# Tuning a nanobody against ribosomal protein bS16

The target is bS16, a protein of the small subunit of the bacterial ribosome.

Target sequence: MVKLRLMRMGKTKQPTYRVVAADSRSPRNGRFIEIVGHYNPRTEPSEITIDNDKAVAWLQKGAQPTEVVEKLLKISGAWEQFTGAAS

The site spans strands bearing Tyr17, Tyr39 and Ile48, a loop from Pro41 to Ser46, and a helical surface that includes Lys71, Leu72, Lys74 and Ile75. The binder is a 123-residue nanobody with three binding loops, CDR1 to CDR3.

Starting design: QVQLVETGGGLVQAGGSLRLSCVASGGDSSFYLMGWFRQAPGKERDFVAGIDDIAGETYYQDSVKGRFTISRDNAKNTVYLQMNSLKPEDTAVYYCKADSYSIFSPGKKYAVWGRGTLVTVSS

Structure prediction before any mutation:
């Protein structure tokens, strides 16, 4: 099963994140299939950058976003794009 | 429109403690990152602490780590900053900031700032 999940990057006390498509059996900070976006909470303004087309393509293939990735997709507009395309 | 209101500032002696509160109200209040900045006289506004609803993490400027604790009451849209072991260099106006999005207009993001609360730490 493919999940869309956060991958923690950066220093232990200065984290940034990738949003990745990964096999659900892979370690959270291990191998992934594709980078879908980035989240950097430490910038001003904060960075949420999602490739909405990639995200929607994975969702249409049945990839399961974690709860926190779903929130990022709602912020970026990918979630609405997916649900609108599905209807 | 979202409004942020800070409370809890005041005068305190060095070594003392204060607890700041930031309450978000009004409008479409969907926040994913909230935090505190401070501005001392003649200085730029600097990041102090943040807490997000994405990674579930807290973030601190190095100079306050171990002394300040940020926390959030999920039900009340309220963020707290517990400031312990205060030093005169912590004297500043403390501003609450929230990064939010509209659930009715996905893809639109914006930041909101509070008016600030003054913290004075005397030696």
């Amino acid at each position: 099963m493919v999940k869309l999940r956060l991958m923690r990057m950066g220093k232990t006390k200065q984290p940034t994140y990738r949003v990745v498509a990964a096999d659900s059996r892979s370690p959270r900070n291990g191998r992934f299939i594709e980078i879908v976006g980035h989240y950097n909470p430490r910038t001003e303004p904060s960075e949420i950058t999602i490739d909405n087309d990639k995200a929607v393509a994975w969702l249409q293939k049945g990839a399961q976003p974690t709860e926190v990735v779903e929130k990022l997709l709602k912020i970026s507009g990918a979630w609405e794009q997916f649900t609108g395309a599905a209807s | 429109q979202v409004q942020l209101v800070e409370t809890g500032g005041g005068l305190v002696q060095a070594g003392g403690s204060l607890r700041l509160s930031c309450v978000a109200s009004g409008g479409d209040s969907s926040f994913y990152l909230m935090g505190w900045f401070r501005q001392a006289p003649g200085k730029e506004r600097d990041f102090v602490a943040g807490i997000d609803d994405i990674a579930g993490e807290t973030y601190y400027q190095d100079s306050v780590k171990g002394r300040f604790t940020i926390s959030r009451d999920n039900a009340k849209n309220t963020v707290y900053l517990q400031m312990n072991s205060l030093k005169p260099e912590d004297t500043a106006v403390y501003y609450c900031k929230a990064d939010s999005y509209s659930i009715f207009s996905p893809g639109k993001k914006y930041a909101v700032w509070g008016r600030g609360t003054l913290v004075t730490v005397s030696s």

Residues are numbered sequentially along each chain, not by an antibody scheme. Every structure and outcome here is computed, and none is measured. Each trial edits the running best and is compared with it.

## 1. What do A55L and G56D do in CDR2?

Together they are predicted to stabilize the complex, and both enter the running best. Ala55 touches the target's Tyr17, whereas the longer Leu55 also reaches Tyr39, a plausible gain in hydrophobic packing. Position 56 has no steady contact before or after. The binder's Ile54 gains contact with the target's Ile75, while salt bridges to the target's Lys71 and Arg8 and packing against its Glu80 disappear. This trial cannot divide the credit between the edits.

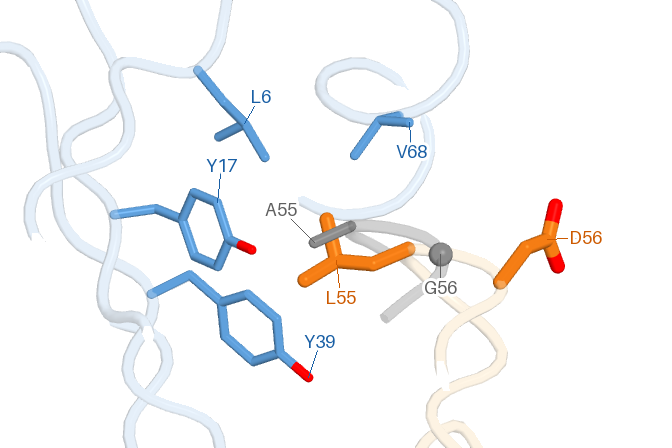
A55L and G56D near the target's Leu6, Tyr17, Tyr39 and Val68, with old side chains gray, new ones orange and target residues blue. These views use one predicted model apiece and draw its polar contacts as dashes; some don't hold up in repeat predictions, and the text doesn't count them.

## 2. How does D99E fare in CDR3?

The design is expected to be a stronger binder, so Glu99 is carried forward. Like Asp99, it hydrogen-bonds to the side chain and backbone of the target's Ser46, but it also packs against Pro45 and Ser46. The extra methylene probably improves the fit enough to offset the nearby negative charge of the target's Glu44, although the binder's Tyr32 loses its own bond to Ser46.

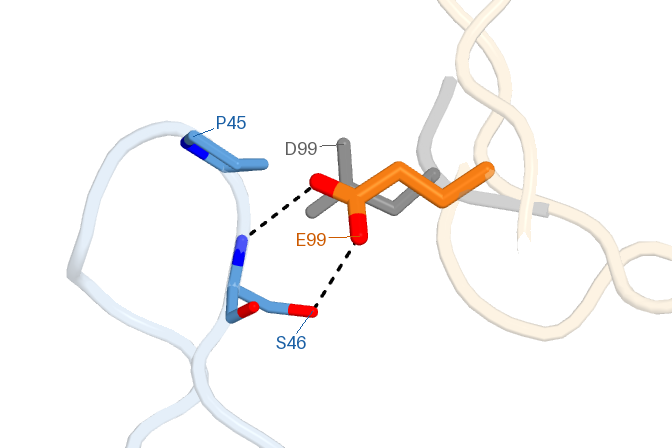
D99E beside the target's Pro45 and Ser46.

## 3. What follows from Y32Q and L33F in CDR1?

The pair is predicted to destabilize the complex greatly and is dropped. In the running best, Tyr32 rests against the target's Ile48 and Ile75, while Leu33 only grazes Pro41 and Ser46. The variant has no reliable docked arrangement. Polar glutamine may be a poor cover for the isoleucines, but the bulk of Phe33 could also be responsible.

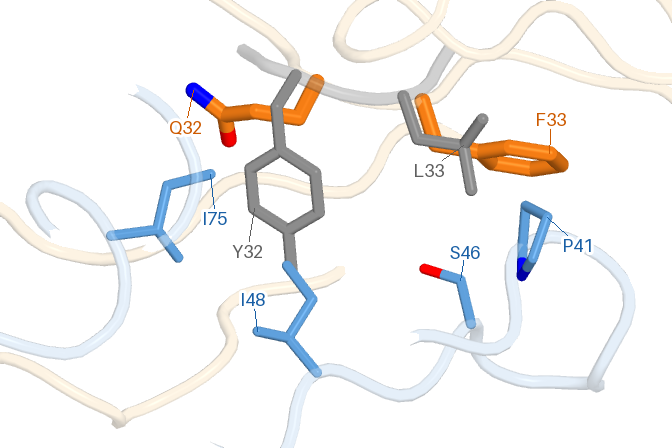
Y32Q and L33F with the target's Pro41, Ser46, Ile48 and Ile75.

## 4. What comes of two arginines, S30R and K109R?

A stronger binder is expected, and both edits join the running best. In CDR3, Lys109 hydrogen-bonds to the backbone of the target's Ile48 and touches Ile75. Arg109 packs against both isoleucines and bonds instead to the side chain and backbone of the target's Ser46, although the binder's Gly107 loses its backbone bond to Ile75.

Arginine's broad, flat tip may suit this partly polar, partly greasy spot. Position 30 in CDR1 stays clear of the target, but its contribution cannot be ruled out.

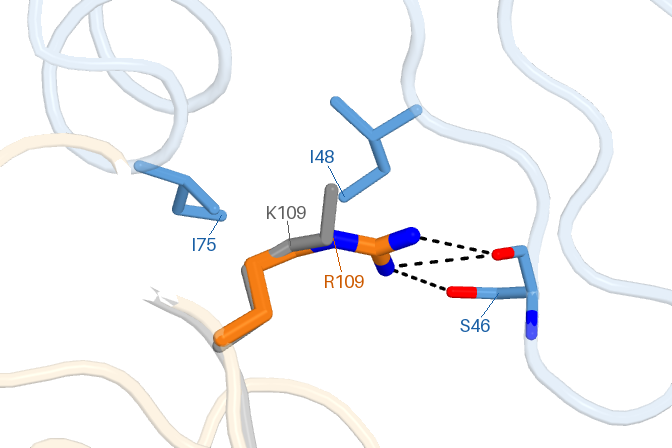
K109R among the target's Ser46, Ile48 and Ile75.

## 5. What happens with L33Y, S100A and A111D?

Predicted stability is about the same, and the running best stands. Tyr33 in CDR1 merely brushes the target's Ser46. In CDR3, position 100 remains out of contact, and Asp111 brings a negative charge near the target's Glu44. The binder's framework residue Phe37 gains packing against Glu44 as Lys97 loses it, and its Asp52 no longer bonds to the target's Tyr39. Gains and losses may cancel.

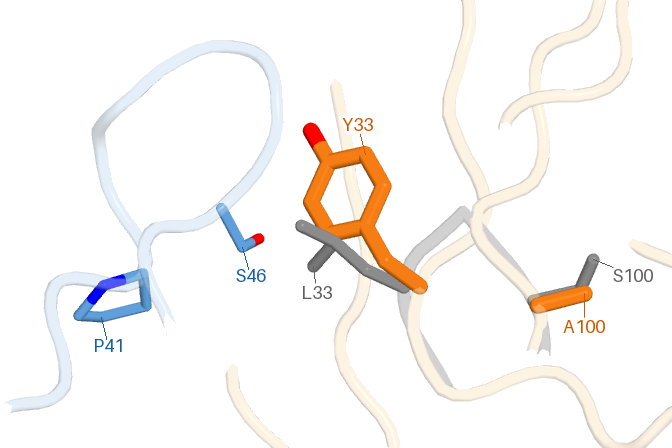
L33Y and S100A, shown with the target's Pro41 and Ser46.

## 6. How does the complex respond to L33R and I103V?

These edits are predicted to destabilize it and are not kept. Arg33 reaches further than leucine, hydrogen-bonding to the backbone of the target's Pro41 and packing against Ser46. Meanwhile the binder's Arg109 trades its bonds to Ser46 for bonding to the target's Ile48 backbone, so the arginines may be competing for room. Position 103 in CDR3 makes no steady contact either way.

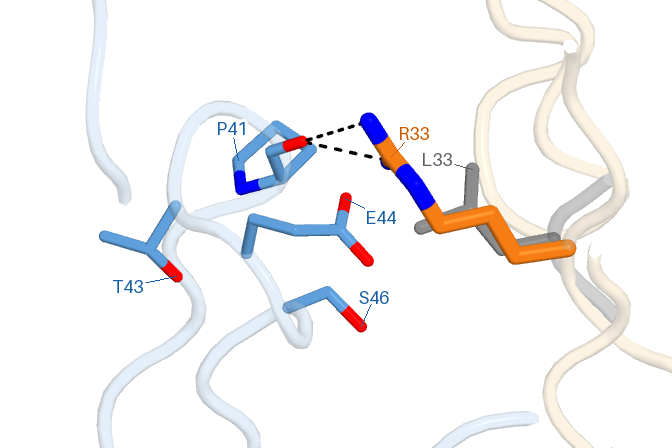
L33R beside the target's Pro41, Thr43, Glu44 and Ser46.

## 7. What is the effect of D52R with Y101K?

The result is expected to be a far weaker binder and is discarded. Asp52 in CDR2 had hydrogen-bonded to the target's Tyr39, and Tyr101 in CDR3 had lain against Lys74 and Ile75. The model now finds no convincing placement. One edit reverses a charge and adds bulk, while the other swaps a ring for a positive charge near the target's Lys74. Either could be the cause.

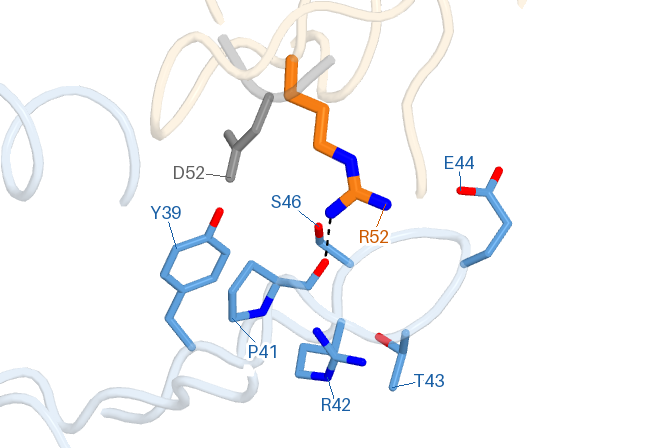
D52R with the target's Tyr39, Pro41, Arg42, Thr43, Glu44 and Ser46.

## 8. Where do Y32L and R109M lead?

A large destabilization is predicted, so neither is retained. The binder's Tyr32 and Arg109 both cover the target's Ile48 and Ile75, and Arg109 also bonds to Ser46. The variant cannot be docked with confidence. Leucine and methionine are hydrophobic, but they lack the flat shapes and polar tips of the originals, which suggests that greasiness alone is not enough here.

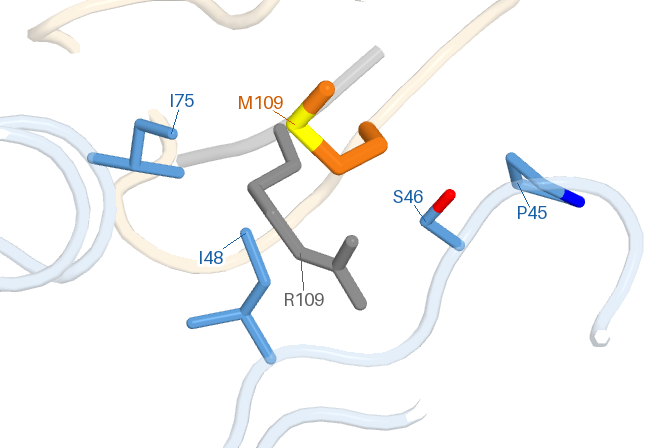
R109M near the target's Pro45, Ser46, Ile48 and Ile75.

## 9. What does F31I do on its own?

It is expected to give a weaker binder, and Phe31 stays. Neither side chain at this CDR1 position has steady contact with the target, yet the binder's Arg109 loses its hydrogen bonds to the target's Ser46. An indirect effect on loop shape is possible, but the contacts do not establish one.

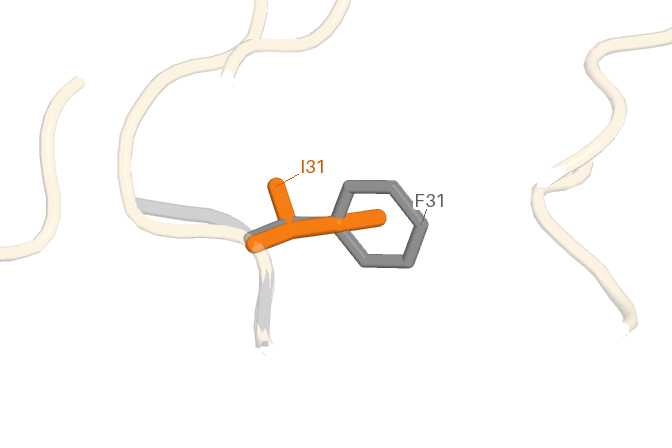
F31I, with no target residue close enough to be drawn.

## 10. How do D28S, L33R and R109K work out?

The three are predicted to destabilize the complex and are set aside. Position 28 in CDR1 stays away from the target. Arg33 bonds to the backbone of the target's Pro41 and forms a salt bridge with Glu44, against which the binder's Phe37 and Phe47 now pack. Lys109, however, keeps only the contact with the target's Ile75, giving up Ser46 and Ile48. That loss may outweigh the gains, though no edit is isolated.

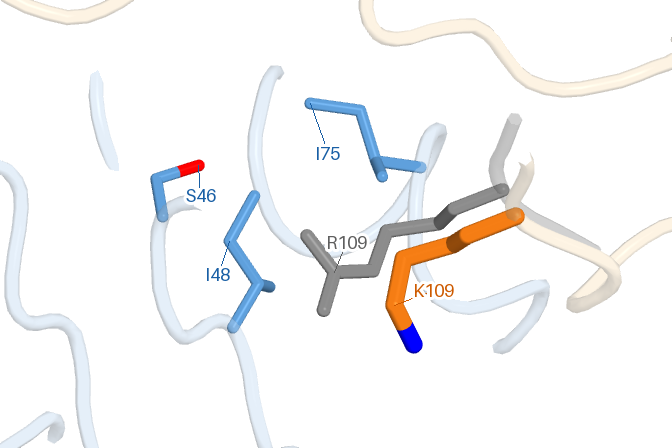
R109K with the target's Ser46, Ile48 and Ile75.

## 11. What does D56L change in CDR2?

This edit is predicted to destabilize the complex sharply and is left behind. Although Asp56 had no steady partner when introduced, in the running best it forms a salt bridge with the target's Lys71. Leucine cannot pair with that charge and makes no lasting contact. The binder's Glu99 also slips off the target's Pro45, and new packing between its Leu55 and the target's Leu6 apparently fails to compensate.

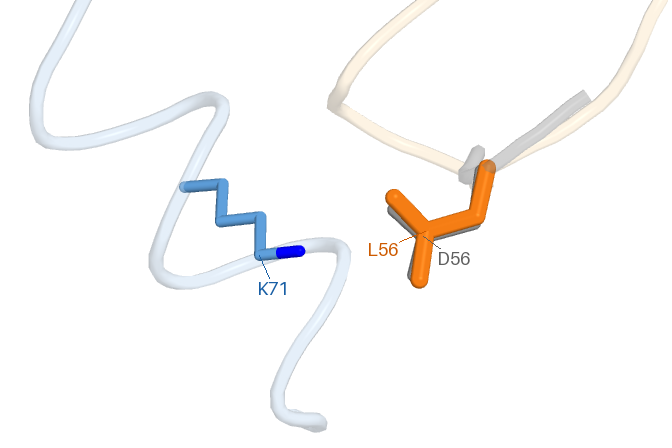
D56L and the target's Lys71.

## 12. How does L33Y fare alone?

A weaker binder is expected, so Leu33 remains. The tyrosine only skims the target's Ser46, adding little for its size. The binder's Asp52 loses its bond to the target's Tyr39, and its Arg109 shifts from bonding with Ser46 to the Ile48 backbone. In this setting, the ring may disturb its neighbors without offering anything in return.

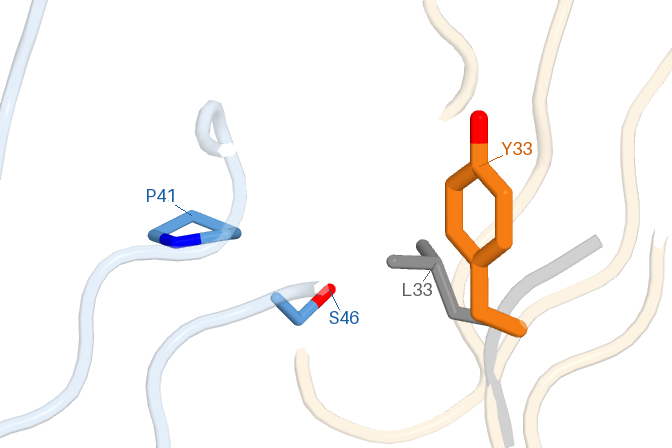
L33Y near the target's Pro41 and Ser46.

## 13. What results from D56W and P106H?

The design is expected to be a much weaker binder and goes no further. The edits remove the salt bridge from Asp56 to the target's Lys71 and replace Pro106, which packs against the target's Glu80 from CDR3. No dependable bound structure emerges. Losing the acid could be enough, as trial 11 suggests, though losing proline may also loosen CDR3.

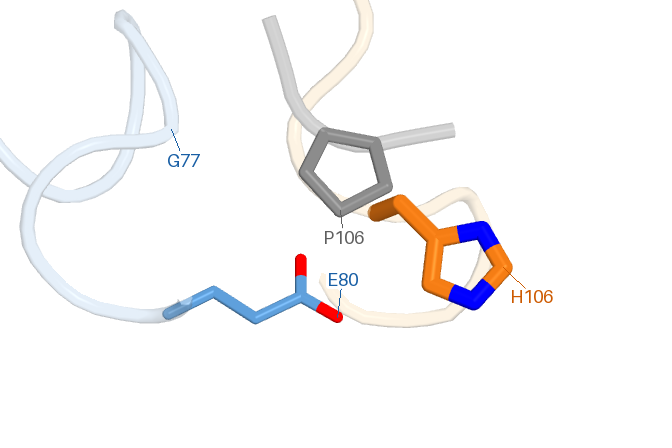
P106H beside the target's Gly77 and Glu80.

## 14. What happens under Y32S and Y59L?

Severe destabilization is predicted, and the running best is unchanged. Ser32 barely reaches the target's Ile75, where tyrosine covered both Ile48 and Ile75. In CDR2, Tyr59 had packed against the target's Pro41, while Leu59 only brushes Arg42. The binder's Gly107 regains its backbone bond to Ile75, but that seems a poor exchange for the aromatic packing lost at both positions.

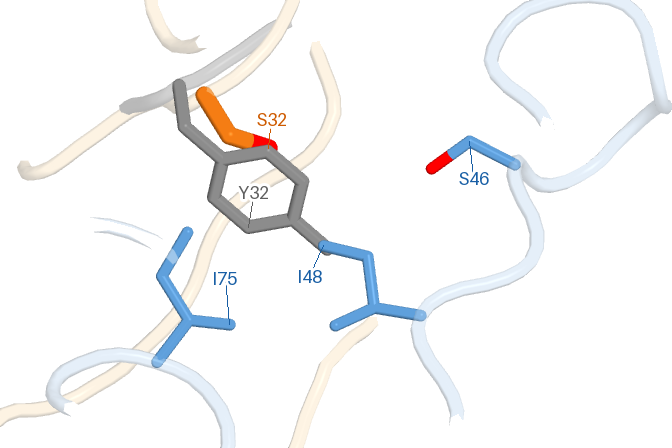
Y32S with the target's Ser46, Ile48 and Ile75.

## 15. What does L33K bring to CDR1?

The edit is predicted to destabilize the complex and is not adopted. Lys33 hydrogen-bonds to the target's Ser46 and Pro41 backbone, where leucine was hardly in contact. As in trial 6, the binder's Arg109 gives up Ser46 and bonds to the Ile48 backbone. The new bonds may simply displace existing ones, while adding the cost of stripping water from a charged group.

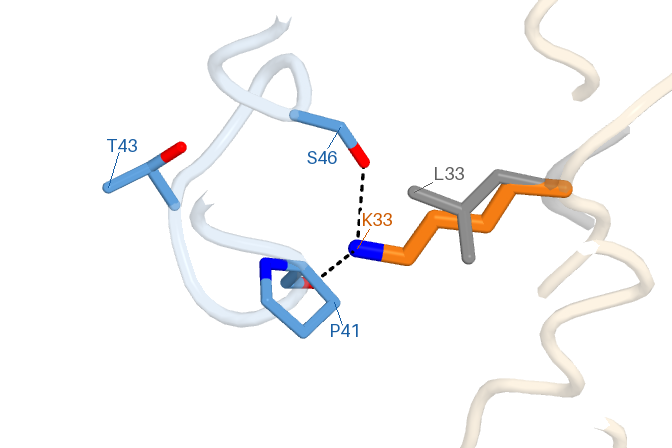
L33K beside the target's Pro41, Thr43 and Ser46.

## 16. How do Y32I and I103D affect the design?

It is expected to be a far weaker binder, and both edits are dropped. Ile32 still packs against the target's Ile75 but no longer reaches Ile48. Asp103 grazes the target's Glu80, an unpromising partner for another acid, and the binder's Tyr59 loses contact with the target's Pro41. Reduced cover of the isoleucines is a plausible cause, though Asp103 may share the blame.

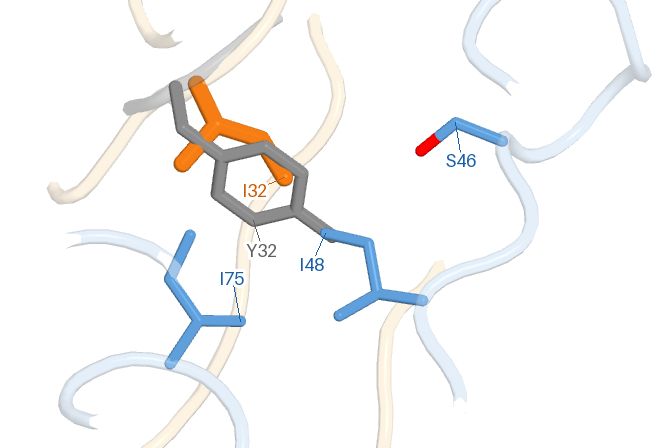
Y32I near the target's Ser46, Ile48 and Ile75.

## 17. What does returning to glycine with D56G do?

The reversion is predicted to destabilize the complex greatly, so Asp56 stays. The salt bridge to the target's Lys71 vanishes, and the binder's Glu99 again leaves the target's Pro45, despite new packing of its Leu55 on Leu6 and Trp113 on Glu44. Since both glycine and leucine fare badly here, the missing acid is a likelier explanation than side-chain size.

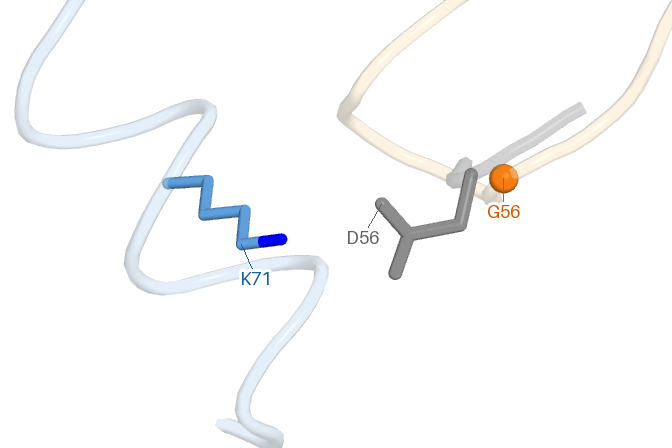
D56G and the target's Lys71.

## 18. What comes of combining F31I, L33Y and A111D?

The combination is expected to be a stronger binder and becomes the running best. Ile31 has no steady contact, Tyr33 grazes the target's Pro41 and Ser46, and Asp111 just reaches Pro45. The binder's Phe37 gains packing against the target's Glu44, its Arg109 switches from bonding with Ser46 to the Ile48 backbone, and its Asp52 lets go of Tyr39.

These contacts do not explain the gain, since similar shifts accompany poorer outcomes. F31I and L33Y are each unfavorable alone, and A111D is never tested alone, so the benefit can be assigned only to the set.

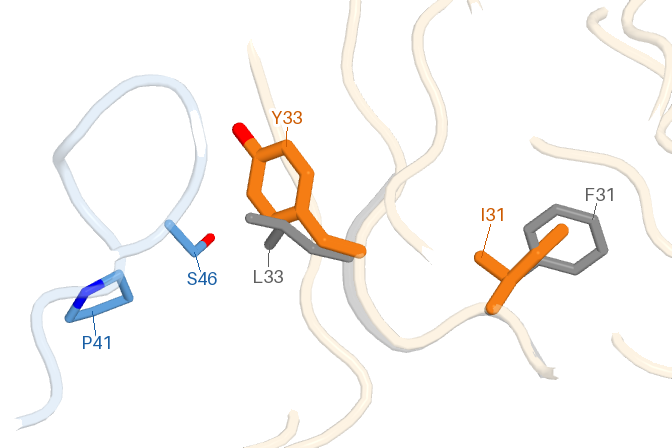
L33Y and F31I, shown with the target's Pro41 and Ser46.

## 19. What do Y32N and G107A do together?

They are predicted to destabilize the complex heavily and are not carried forward. Tyr32 had covered the target's Ile48 and Ile75, while Gly107 in CDR3 lay lightly against Ile75, Ser76 and Gly77. The variant yields no trustworthy placement. Asparagine is small and polar for that patch, and alanine's methyl group may crowd a close backbone approach.

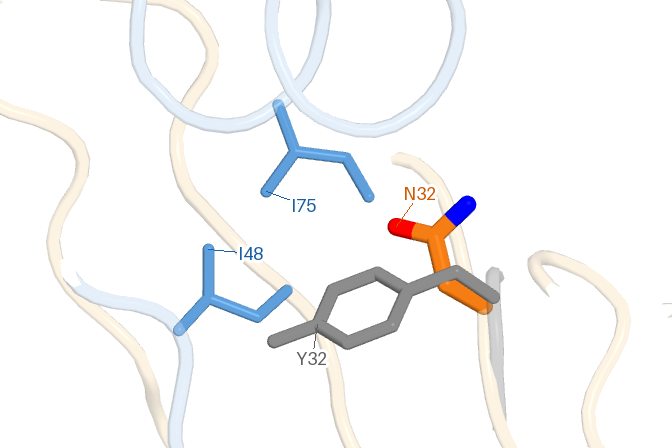
Y32N with the target's Ile48 and Ile75.

## The final design and what bS16 wants

The overall best comes from trial 18 and carries S30R, F31I, L33Y, A55L, G56D, D99E, K109R and A111D. It is expected to be a far stronger binder than the starting design, and its interface is modelled with confidence.

Final sequence: QVQLVETGGGLVQAGGSLRLSCVASGGDSRIYYMGWFRQAPGKERDFVAGIDDILDETYYQDSVKGRFTISRDNAKNTVYLQMNSLKPEDTAVYYCKAESYSIFSPGKRYDVWGRGTLVTVSS

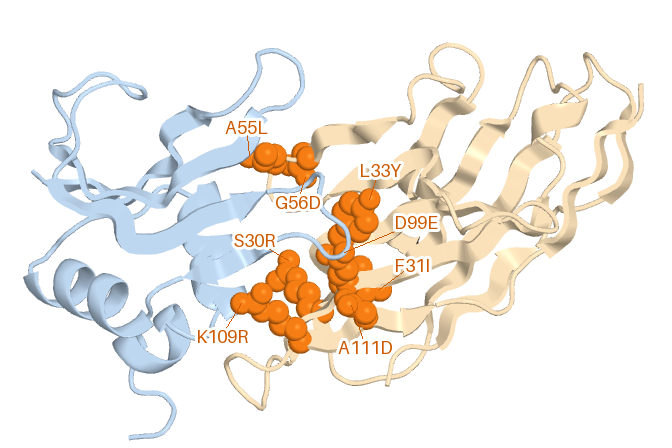
The whole final complex, with the target pale blue, the binder pale orange and side chains that differ from the start as orange spheres.

The predictions favor broad cover of the target's Ile48 and Ile75, supplied by the binder's Tyr32 and Arg109, with Tyr101 against Lys74 and Ile75. Every replacement of Tyr32 comes with a large predicted loss, although always alongside another edit. In CDR2, they favor hydrophobic Ile54 and Leu55 against the target's Tyr17, Tyr39, Val68 and Leu72, and aromatic Tyr59 against Pro41 and Arg42.

Along the target's loop, the binder's Glu99 is favored over aspartate for reaching Pro45 while bonding to Ser46, and its Lys97 and Phe37 meet Glu44. An acid is favored at binder position 56, probably to complement the target's Lys71, though that salt bridge is not steady in the final model.

The predictions argue against removing that acid, trading the interface tyrosines for smaller or charged residues, and placing lysine or arginine at binder position 33. They also favor judging edits in context, since extra hydrogen bonds can accompany a loss, and edits that are unfavorable alone can belong to a favorable combination.